The target was ribonuclease VapC from Hyphomicrobiales.

Target sequence: MIVLDTNVISEADKPNPNAALTQWFGRQQQQELFLCGPVVMELAYGAERYLVRSGSDRYLTTLAGLQELFRGRILDFDGRSPALTGRIRALREASGHVISVQDAMIAAICIVHGATLATRNVRDFDGLDLGLVNPFEAMA

Starting nanobody, numbered sequentially along the chain: QVQLVESGGGLVQPRGSLRLSCAASGFDVSYFTMSWYRQAPGKEREMVSTIRKYGRSTNYSDSVKGRFTISRDNAKNTVYLHMNSLKPEDTAVYYCNARLLLLQPWGQGTQVTVSS

The two are predicted to dock like this:
């Protein structure tokens, strides 16, 4: 179970995506790839802003296709995840390693489900009890 | 589960016509770029035609331009390749492909043979 962060999705949707990311996707099994609620929320926010700014529904159309593709594989922000998010935020603030609400939500969902998070920004999640992979880095 | 199933191949006379179908399941073809590729014996797989996700924009290889037409039927979740003026060099296994982000599932292929 691998949860794709927003930056992975955005790059994968480009006409000429990062080569390391393309190779990484080629090694994955489709059924192991997941989204989560906070990632869908950020994609929707970006897509609606683009519509307001440009008049184009291009990214809303992309989002609709992604939600269809990942049907049954979008992890909700529920169960134990909300309280764990609060705990992560409080502990990070107390240690001087502030984490955004969204990143804390994503981390909590991944921890609760035993999922690995695929993200460009692995450093933002340092010290949390989850598996991390940066699919933008080439494997030596 | 994502699946692509090609059909409609067969043996055809030169200058004949054939329609290939690619039935998709597990995703909606209207939201993704769909392509036809072909592979002749001893050759590499090559792009034949593409229909893009952001409208009805289509692209063709030079070898098939003007003879082949790609289309999409969203109600049937199916992509077609209409092949006209077939030549012996069009003989190949034809594959349907979807670009689901960077996942690129393939169908099993359907054989097209143009008699010489």
């Amino acid at each position: 179970m691998i949860v794709l962060d927003t930056n992975v999705i955005s790059e994968a949707d480009k006409p000429n995506p990062n080569a390391a990311l393309t190779q990484w996707f080629g090694r994955q099994q489709q059924q192991e790839l997941f989204l989560c609620g906070p990632v869908v929320m950020e994609l929707a926010y970006g897509a609606e802003r683009y519509l307001v700014r440009s008049g184009s529904d291009r990214y809303l159309t992309t989002l609709a296709g992604l939600q269809e593709l990942f049907r049954g594989r979008i992890l909700d922000f529920d169960g134990r995840s909300p309280a764990l998010t609060g705990r992560i935020r409080a502990l990070r603030e107390a240690s001087g390693h502030v984490i955004s609400v969204q990143d804390a939500m994503i981390a909590a969902i991944c921890i609760v489900h035993g999922a690995t998070l695929a993200t460009r920004n692995v450093r933002d999640f340092d010290g949390l009890d989850l598996g991390l992979v940066n699919p933008f880095e080439a494997m030596a | 589960q994502v699946q692509l199933v090609e059909s409609g191949g067969g043996l055809v006379q030169p200058r004949g016509s054939l329609r290939l179908s690619c039935a998709a399941s597990g995703f909606d073809v209207s939201y993704f770029t769909m392509s036809w590729y072909r592979q002749a014996p001893g050759k590499e797989r090559e792009m034949v035609s593409t229909i893009r996700k952001y409208g009805r924009s289509t692209n063709y290889s030079d070898s098939v331009k003007g003879r082949f037409t790609i289309s999409r039927d969203n109600a049937k979740n199916t992509v077609y390749l209409h092949m006209n003026s077939l030549k012996p060099e069009d003989t190949a296994v034809y594959y349907c492909n979807a670009r689901l982000l960077l996942l690129q599932p393939w169908g099993q292929g359907t054989q097209v043979t143009v008699s010489s």

All structures and binding effects described here were computed by prediction, and none was measured in a laboratory.

## Round 1: positions 53 and 99

The first mutations were K53->R in CDR2 and R99->M in CDR3. K53 formed a salt bridge with target D13, while R99 grazed the target's loop residues K14, P15 and P17. Next to the starting design, the variant was predicted to bind worse, and it was dropped. The model could not place it with confidence, leaving no reliable contacts to explain the result.

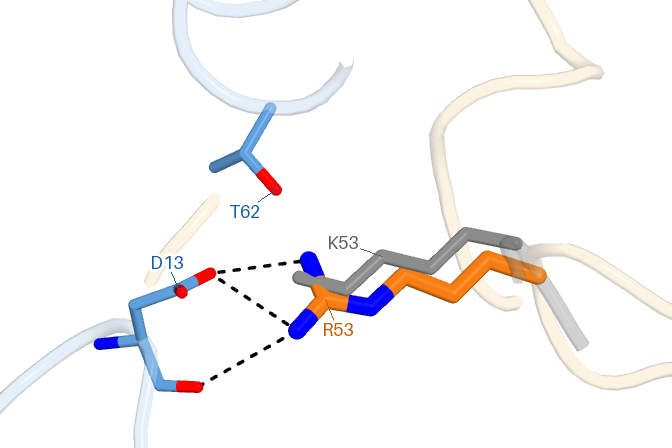
K53->R near target D13 and T62, with the old side chain in gray, the new one in orange and target residues in blue. These views use one predicted model apiece and draw its polar contacts as dashes; the text counts only contacts that most of the models share.

## Round 2: positions 28 and 32

D28->S and F32->W both altered CDR1. D28 lay at the edge of target E68, and F32 rested against helical G65 and L69. The pair was flagged as probably tighter than the start and became the working design.

S28 hydrogen-bonded to E68 through its backbone and side chain, whereas W32 only brushed L69. Binder Y31, L100 and L103 gained packing, while V2, Y31 and Y54 each gave up an earlier contact. Exchanging a carboxylate for a hydroxyl beside a glutamate plausibly turned repulsion into attraction, although neither mutation was tested alone.

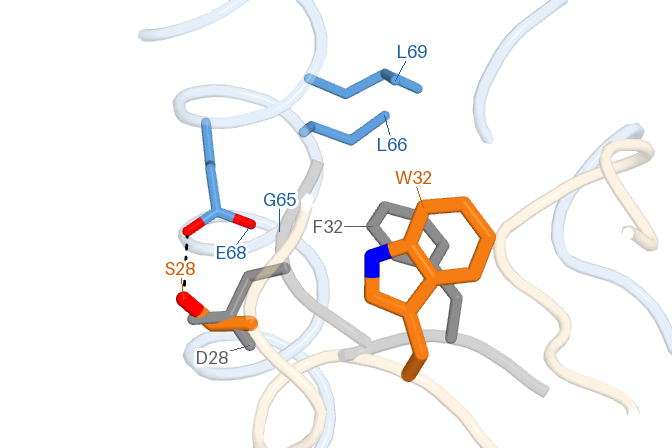
F32->W and D28->S with target G65, L66, E68 and L69.

## Round 3: position 27

F27->Q replaced a CDR1 ring that made only glancing contact with target E68. The prediction suggested that this might leave the binder far weaker than the working design, and it was rejected. No dependable pose emerged. A phenylalanine here often packs into the nanobody itself, so it may have been supporting the loop.

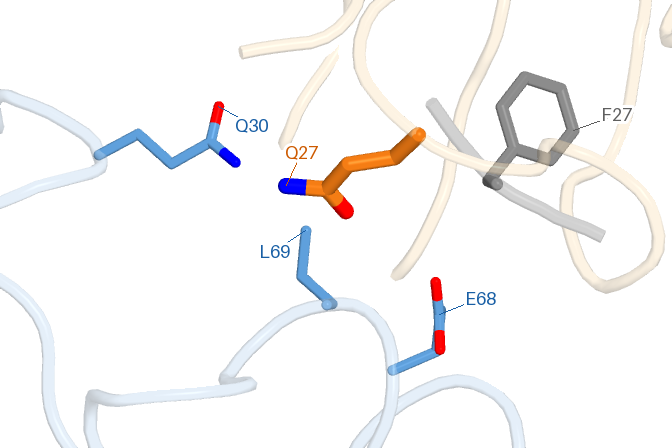
F27->Q with target Q30, E68 and L69.

## Round 4: positions 31 and 99

Y31->S was combined with R99->F. Y31 covered target A64, G65 and E68, and R99 now hydrogen-bonded to the backbone of target P15. Predicted binding moved downward, so the working design stood.

S31 scarcely reached G65, F99 found no stable partner, and the binder shifted on the target. Serine probably covered too little of the helix, and phenylalanine could not replace arginine as a hydrogen-bond donor. Either loss could have mattered.

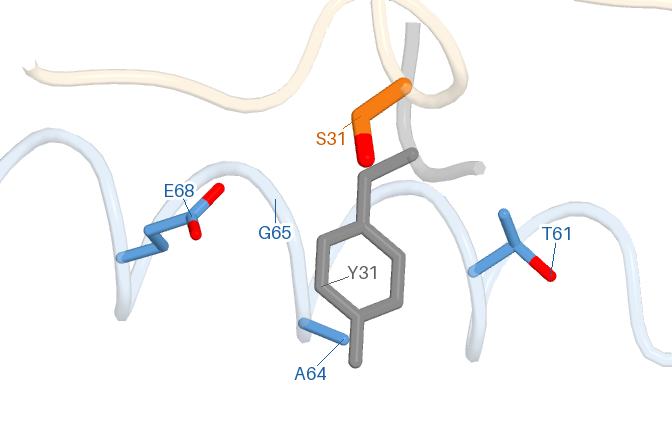
Y31->S with target T61, A64, G65 and E68.

## Round 5: position 103

L103->F enlarged a CDR3 residue that leaned on target L69. With phenylalanine in place, the binder was expected to hold the target better, and the mutation was carried forward.

The ring kept L69 and also met F25, L33 and F70. These target residues formed a hydrophobic patch, which a broad aromatic side chain apparently filled more completely than leucine. As the only mutation in this round, it could be credited with the gain.

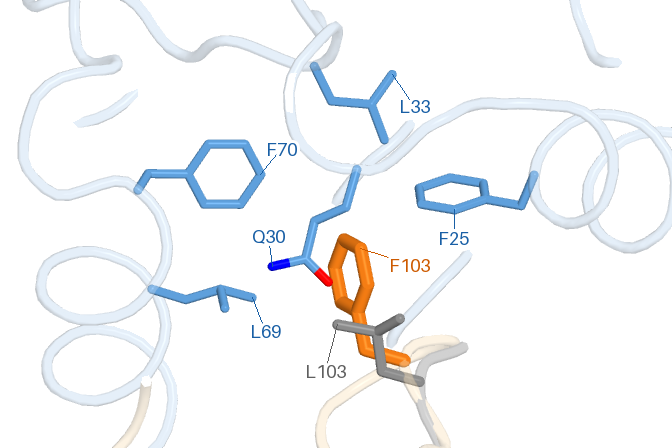
L103->F with target F25, Q30, L33, L69 and F70.

## Round 6: positions 28 and 31

S28->K and Y31->R put positive charges into CDR1. S28 had hydrogen-bonded to target E68, and Y31 had lain across A64, G65 and E68. Compared with the working design, this variant was predicted to bind far worse and was discarded.

K28 kept the backbone bond to E68, but its side chain merely packed there. R31 retained A64 and G65 and formed a salt bridge with E68. An exposed ion pair between flexible side chains was probably poor compensation for a short hydrogen bond and an aromatic surface.

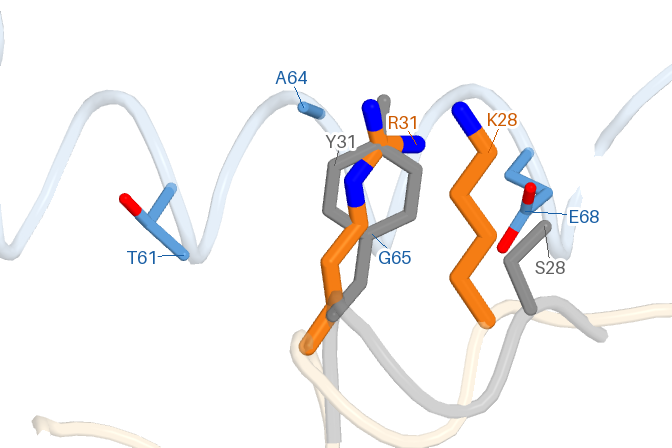
Y31->R and S28->K with target T61, A64, G65 and E68.

## Round 7: position 27

F27->Q was tried on the design carrying F103, where F27 still just brushed target E68. It registered as probably far looser than the working design and was not kept.

Q27 packed against target L69 and hydrogen-bonded to its backbone. However, binder S28 lost its side-chain bond to E68, Y54 left target R58, and L100 left target L66. Removing the ring seemed to disturb established contacts worth more than the new ones.

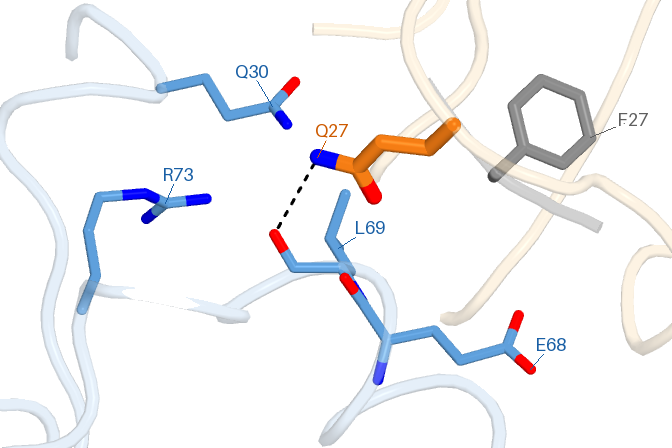
F27->Q with target Q30, E68, L69 and R73.

## Round 8: position 53

K53->S shortened a CDR2 residue that, at this stage, lay against target T61 and hydrogen-bonded to T62. The model indicated that it might make the binder more potent, and S53 entered the working design.

Serine only skimmed T61, so the contacts did not explain the improvement. Possibly the lysine had cost more to immobilize and desolvate than its hydrogen bond returned.

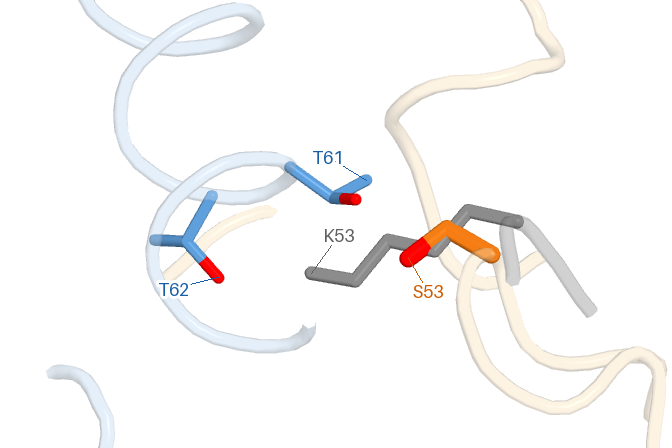
K53->S with target T61 and T62.

## Round 9: positions 28 and 100

S28->R was paired with L100->V in CDR3. S28 was bonded to target E68, and L100 sat against helical T62, G65 and L66. The predicted direction of binding was downward, and neither mutation was retained.

R28 touched E68 without hydrogen-bonding, and V100 contacted L69 instead of the leucine's partners. Binder W32 picked up G65 and L66, while Y31, Y54 and L101 lost contacts. The likely costs were the missing serine bonds and valine's shorter reach.

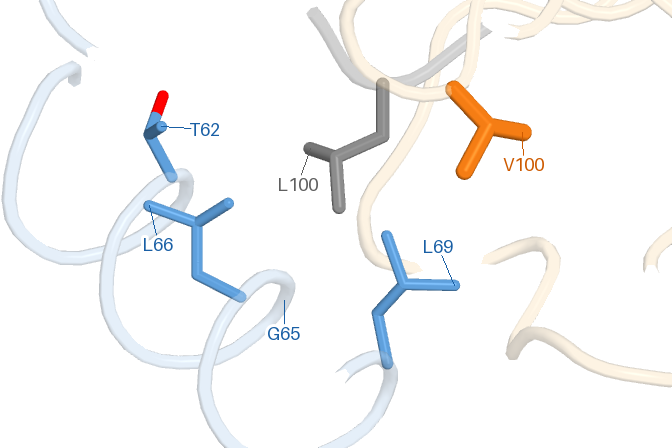
L100->V with target T62, G65, L66 and L69.

## Round 10: positions 100 and 103

L100->F and F103->R both changed CDR3. L100 contacted target T62, G65 and L66, while F103 occupied the patch of F25, Q30, L33, L69 and F70. With these mutations in place, the binder was expected to bind far worse, and the working design was unchanged.

F100 preserved the leucine's contacts and added L69, but R103 kept only Q30 and L69. Binder W32 and L101 also lost packing. A charged group on the hydrophobic patch was the likelier cause, though the ring at 100 may have contributed.

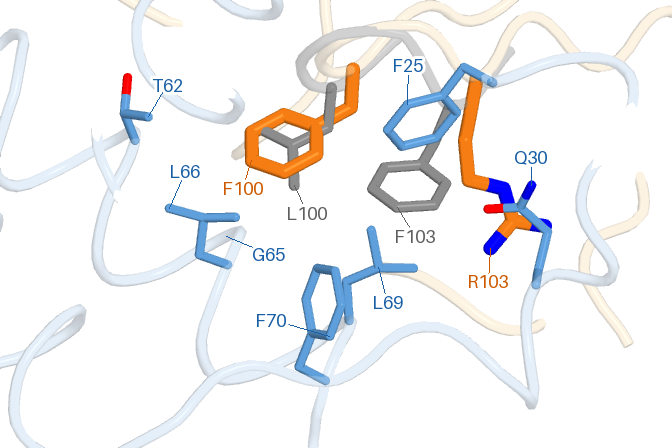
L100->F and F103->R with target F25, Q30, T62, G65, L66, L69 and F70.

## Round 11: position 27

F27->Q was next applied to the design carrying S53, with F27 still marginal to target E68. Beside the working design, the variant was predicted to bind far worse and was set aside.

Q27 and L100 gained packing on target L69, but S28 lost its hydrogen bonds to E68, and Y54 its bond to R58. This again suggested that F27 held its neighbors in position.

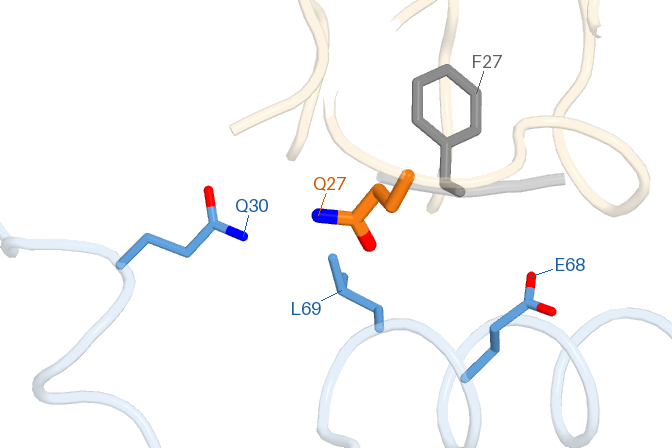
F27->Q with target Q30, E68 and L69.

## Round 12: position 28

S28->V placed a small nonpolar residue where serine had hydrogen-bonded to target E68. It was marked as probably looser than the working design, so serine stayed.

V28 packed on E68 without the backbone or side-chain bond, and binder Y54 traded target R58 for T61. This single mutation gave the most direct evidence that the serine's hydrogen bonding mattered, since mere contact seemed insufficient.

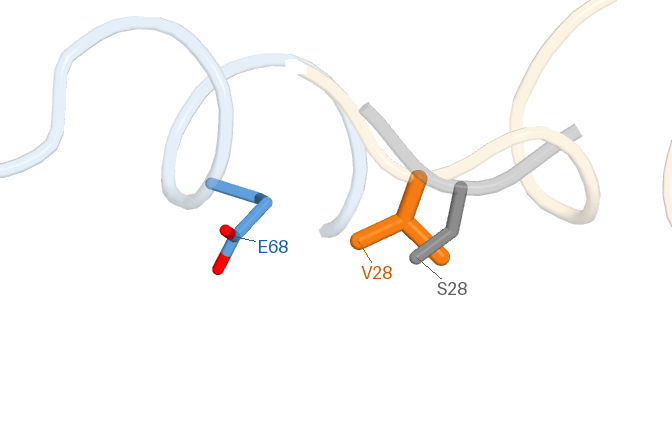
S28->V with target E68.

## Round 13: positions 31 and 100

Y31->M and L100->M changed two residues facing the same target helix. Y31 touched A64, G65 and E68, and L100 touched T62, G65 and L66. The calculation suggested that the pair might render the binder far less potent, and it was rejected.

M31 lost E68, and M100 retained only G65. Hydrophobicity alone appeared inadequate: flexible methionines probably matched the helix less well than a flat ring and a branched leucine.

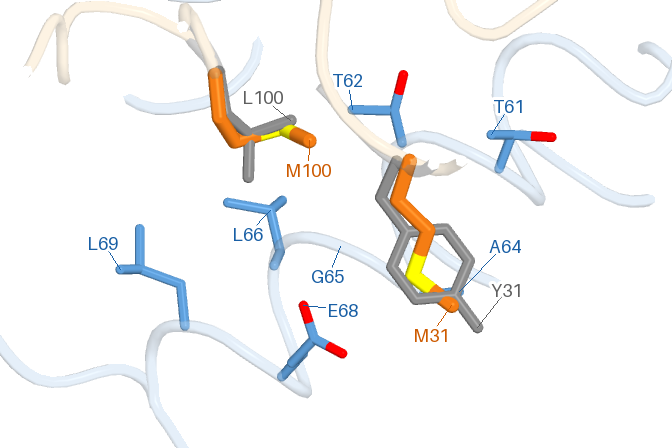
Y31->M and L100->M with target T61, T62, A64, G65, L66, E68 and L69.

## Round 14: positions 101 and 102

L101->A and L102->G trimmed adjacent CDR3 residues. L101 contacted target I9, A12, D13 and L66, while L102 contacted A12, P17, L21, T22 and F25. Predicted binding moved upward, and both mutations joined the working design.

A101 kept A12 and D13, G102 only grazed A12 and F25, and binder Y54 lost its hydrogen bond to target R58. These reduced contacts did not account for the gain. Smaller residues may have relieved crowding, or glycine may have eased the turn leading to F103.

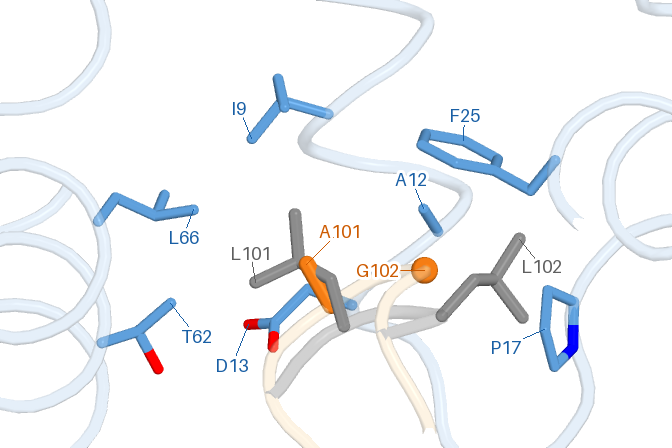
L101->A and L102->G with target I9, A12, D13, P17, F25, T62 and L66.

## Round 15: position 27

F27->Q was tested alongside the trimmed CDR3, with F27 again only skimming target E68. With glutamine in place, the binder was expected to bind worse, and the mutation was dropped.

Q27 lay against target L69, and S28 lost its bonds to E68. Binder R56 gained a salt bridge with target D57, but binder R52 approached the like-charged R58, which Y54 no longer touched. The disturbance apparently extended into CDR2.

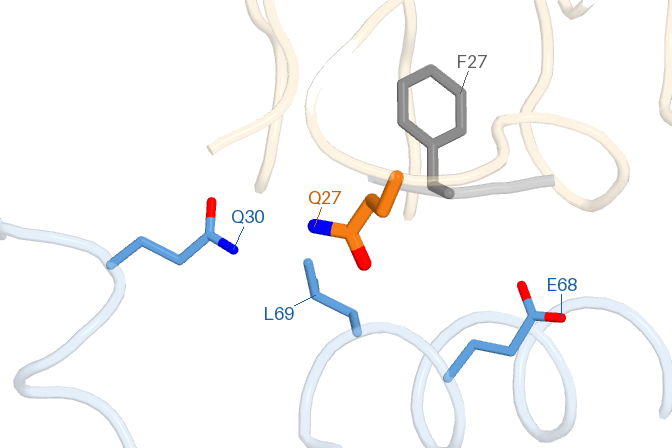
F27->Q with target Q30, E68 and L69.

## Round 16: positions 27 and 99

F27->Q was combined with R99->K. F27 bordered target E68, and R99 hydrogen-bonded to the backbone of target K14 and P15. Relative to the working design, the variant was predicted to bind worse and was not adopted.

Q27 again met L69 as S28 lost its bonds to E68. K99 kept the charge but only brushed K14, P15 and P17, perhaps lacking arginine's spread of donors. Because F27->Q was unfavorable alone, the lysine's share remained uncertain.

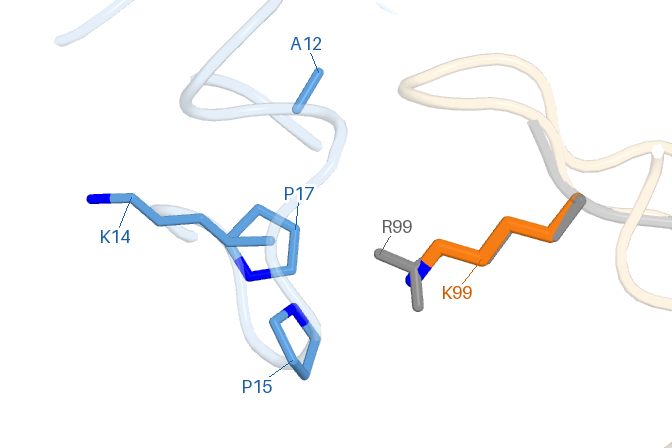
R99->K with target A12, K14, P15 and P17.

## What the predictions favored

The best design came from round 14 and carried D28->S, F32->W, K53->S, L101->A, L102->G and L103->F. It was predicted to bind far better than the start, with a confidently modelled interface.

Final sequence: QVQLVESGGGLVQPRGSLRLSCAASGFSVSYWTMSWYRQAPGKEREMVSTIRSYGRSTNYSDSVKGRFTISRDNAKNTVYLHMNSLKPEDTAVYYCNARLAGFQPWGQGTQVTVSS

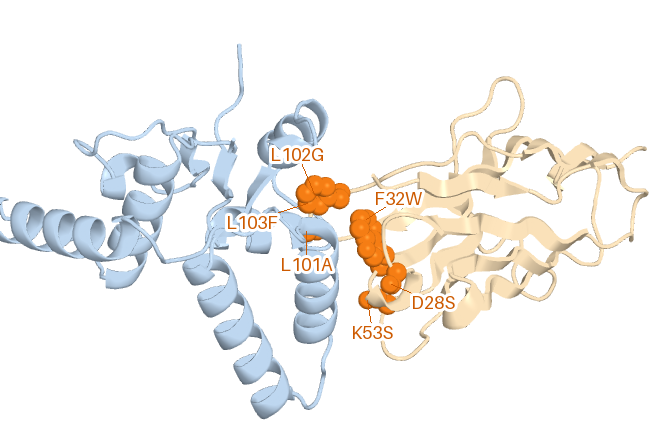
The final complex, with the target in pale blue, the binder in pale orange and side chains that differ from the start as orange spheres.

The predictions favored an aromatic residue at binder position 103, filling the target's patch of F25, L33, L69 and F70, and a serine at 28, hydrogen-bonding to target E68. Y31 and L100 covered the target helix around G65, while W32 rested on L69 and Y54 on R58. R99 supplied hydrogen bonds to the backbone of target K14 and P15. Positions 31, 32, 99 and 100 were changed only alongside others, so their individual requirements were less certain. Small residues were preferred at 53 and, as a pair, at 101 and 102, despite making less contact.

The predictions argued against replacing F27 with glutamine, giving up the hydroxyl at 28, adding long positive side chains to CDR1 beside target E68, or putting a charge on the hydrophobic patch. This target appeared to reward well-fitted nonpolar surfaces and precisely placed hydrogen bonds more than added charge or bulk.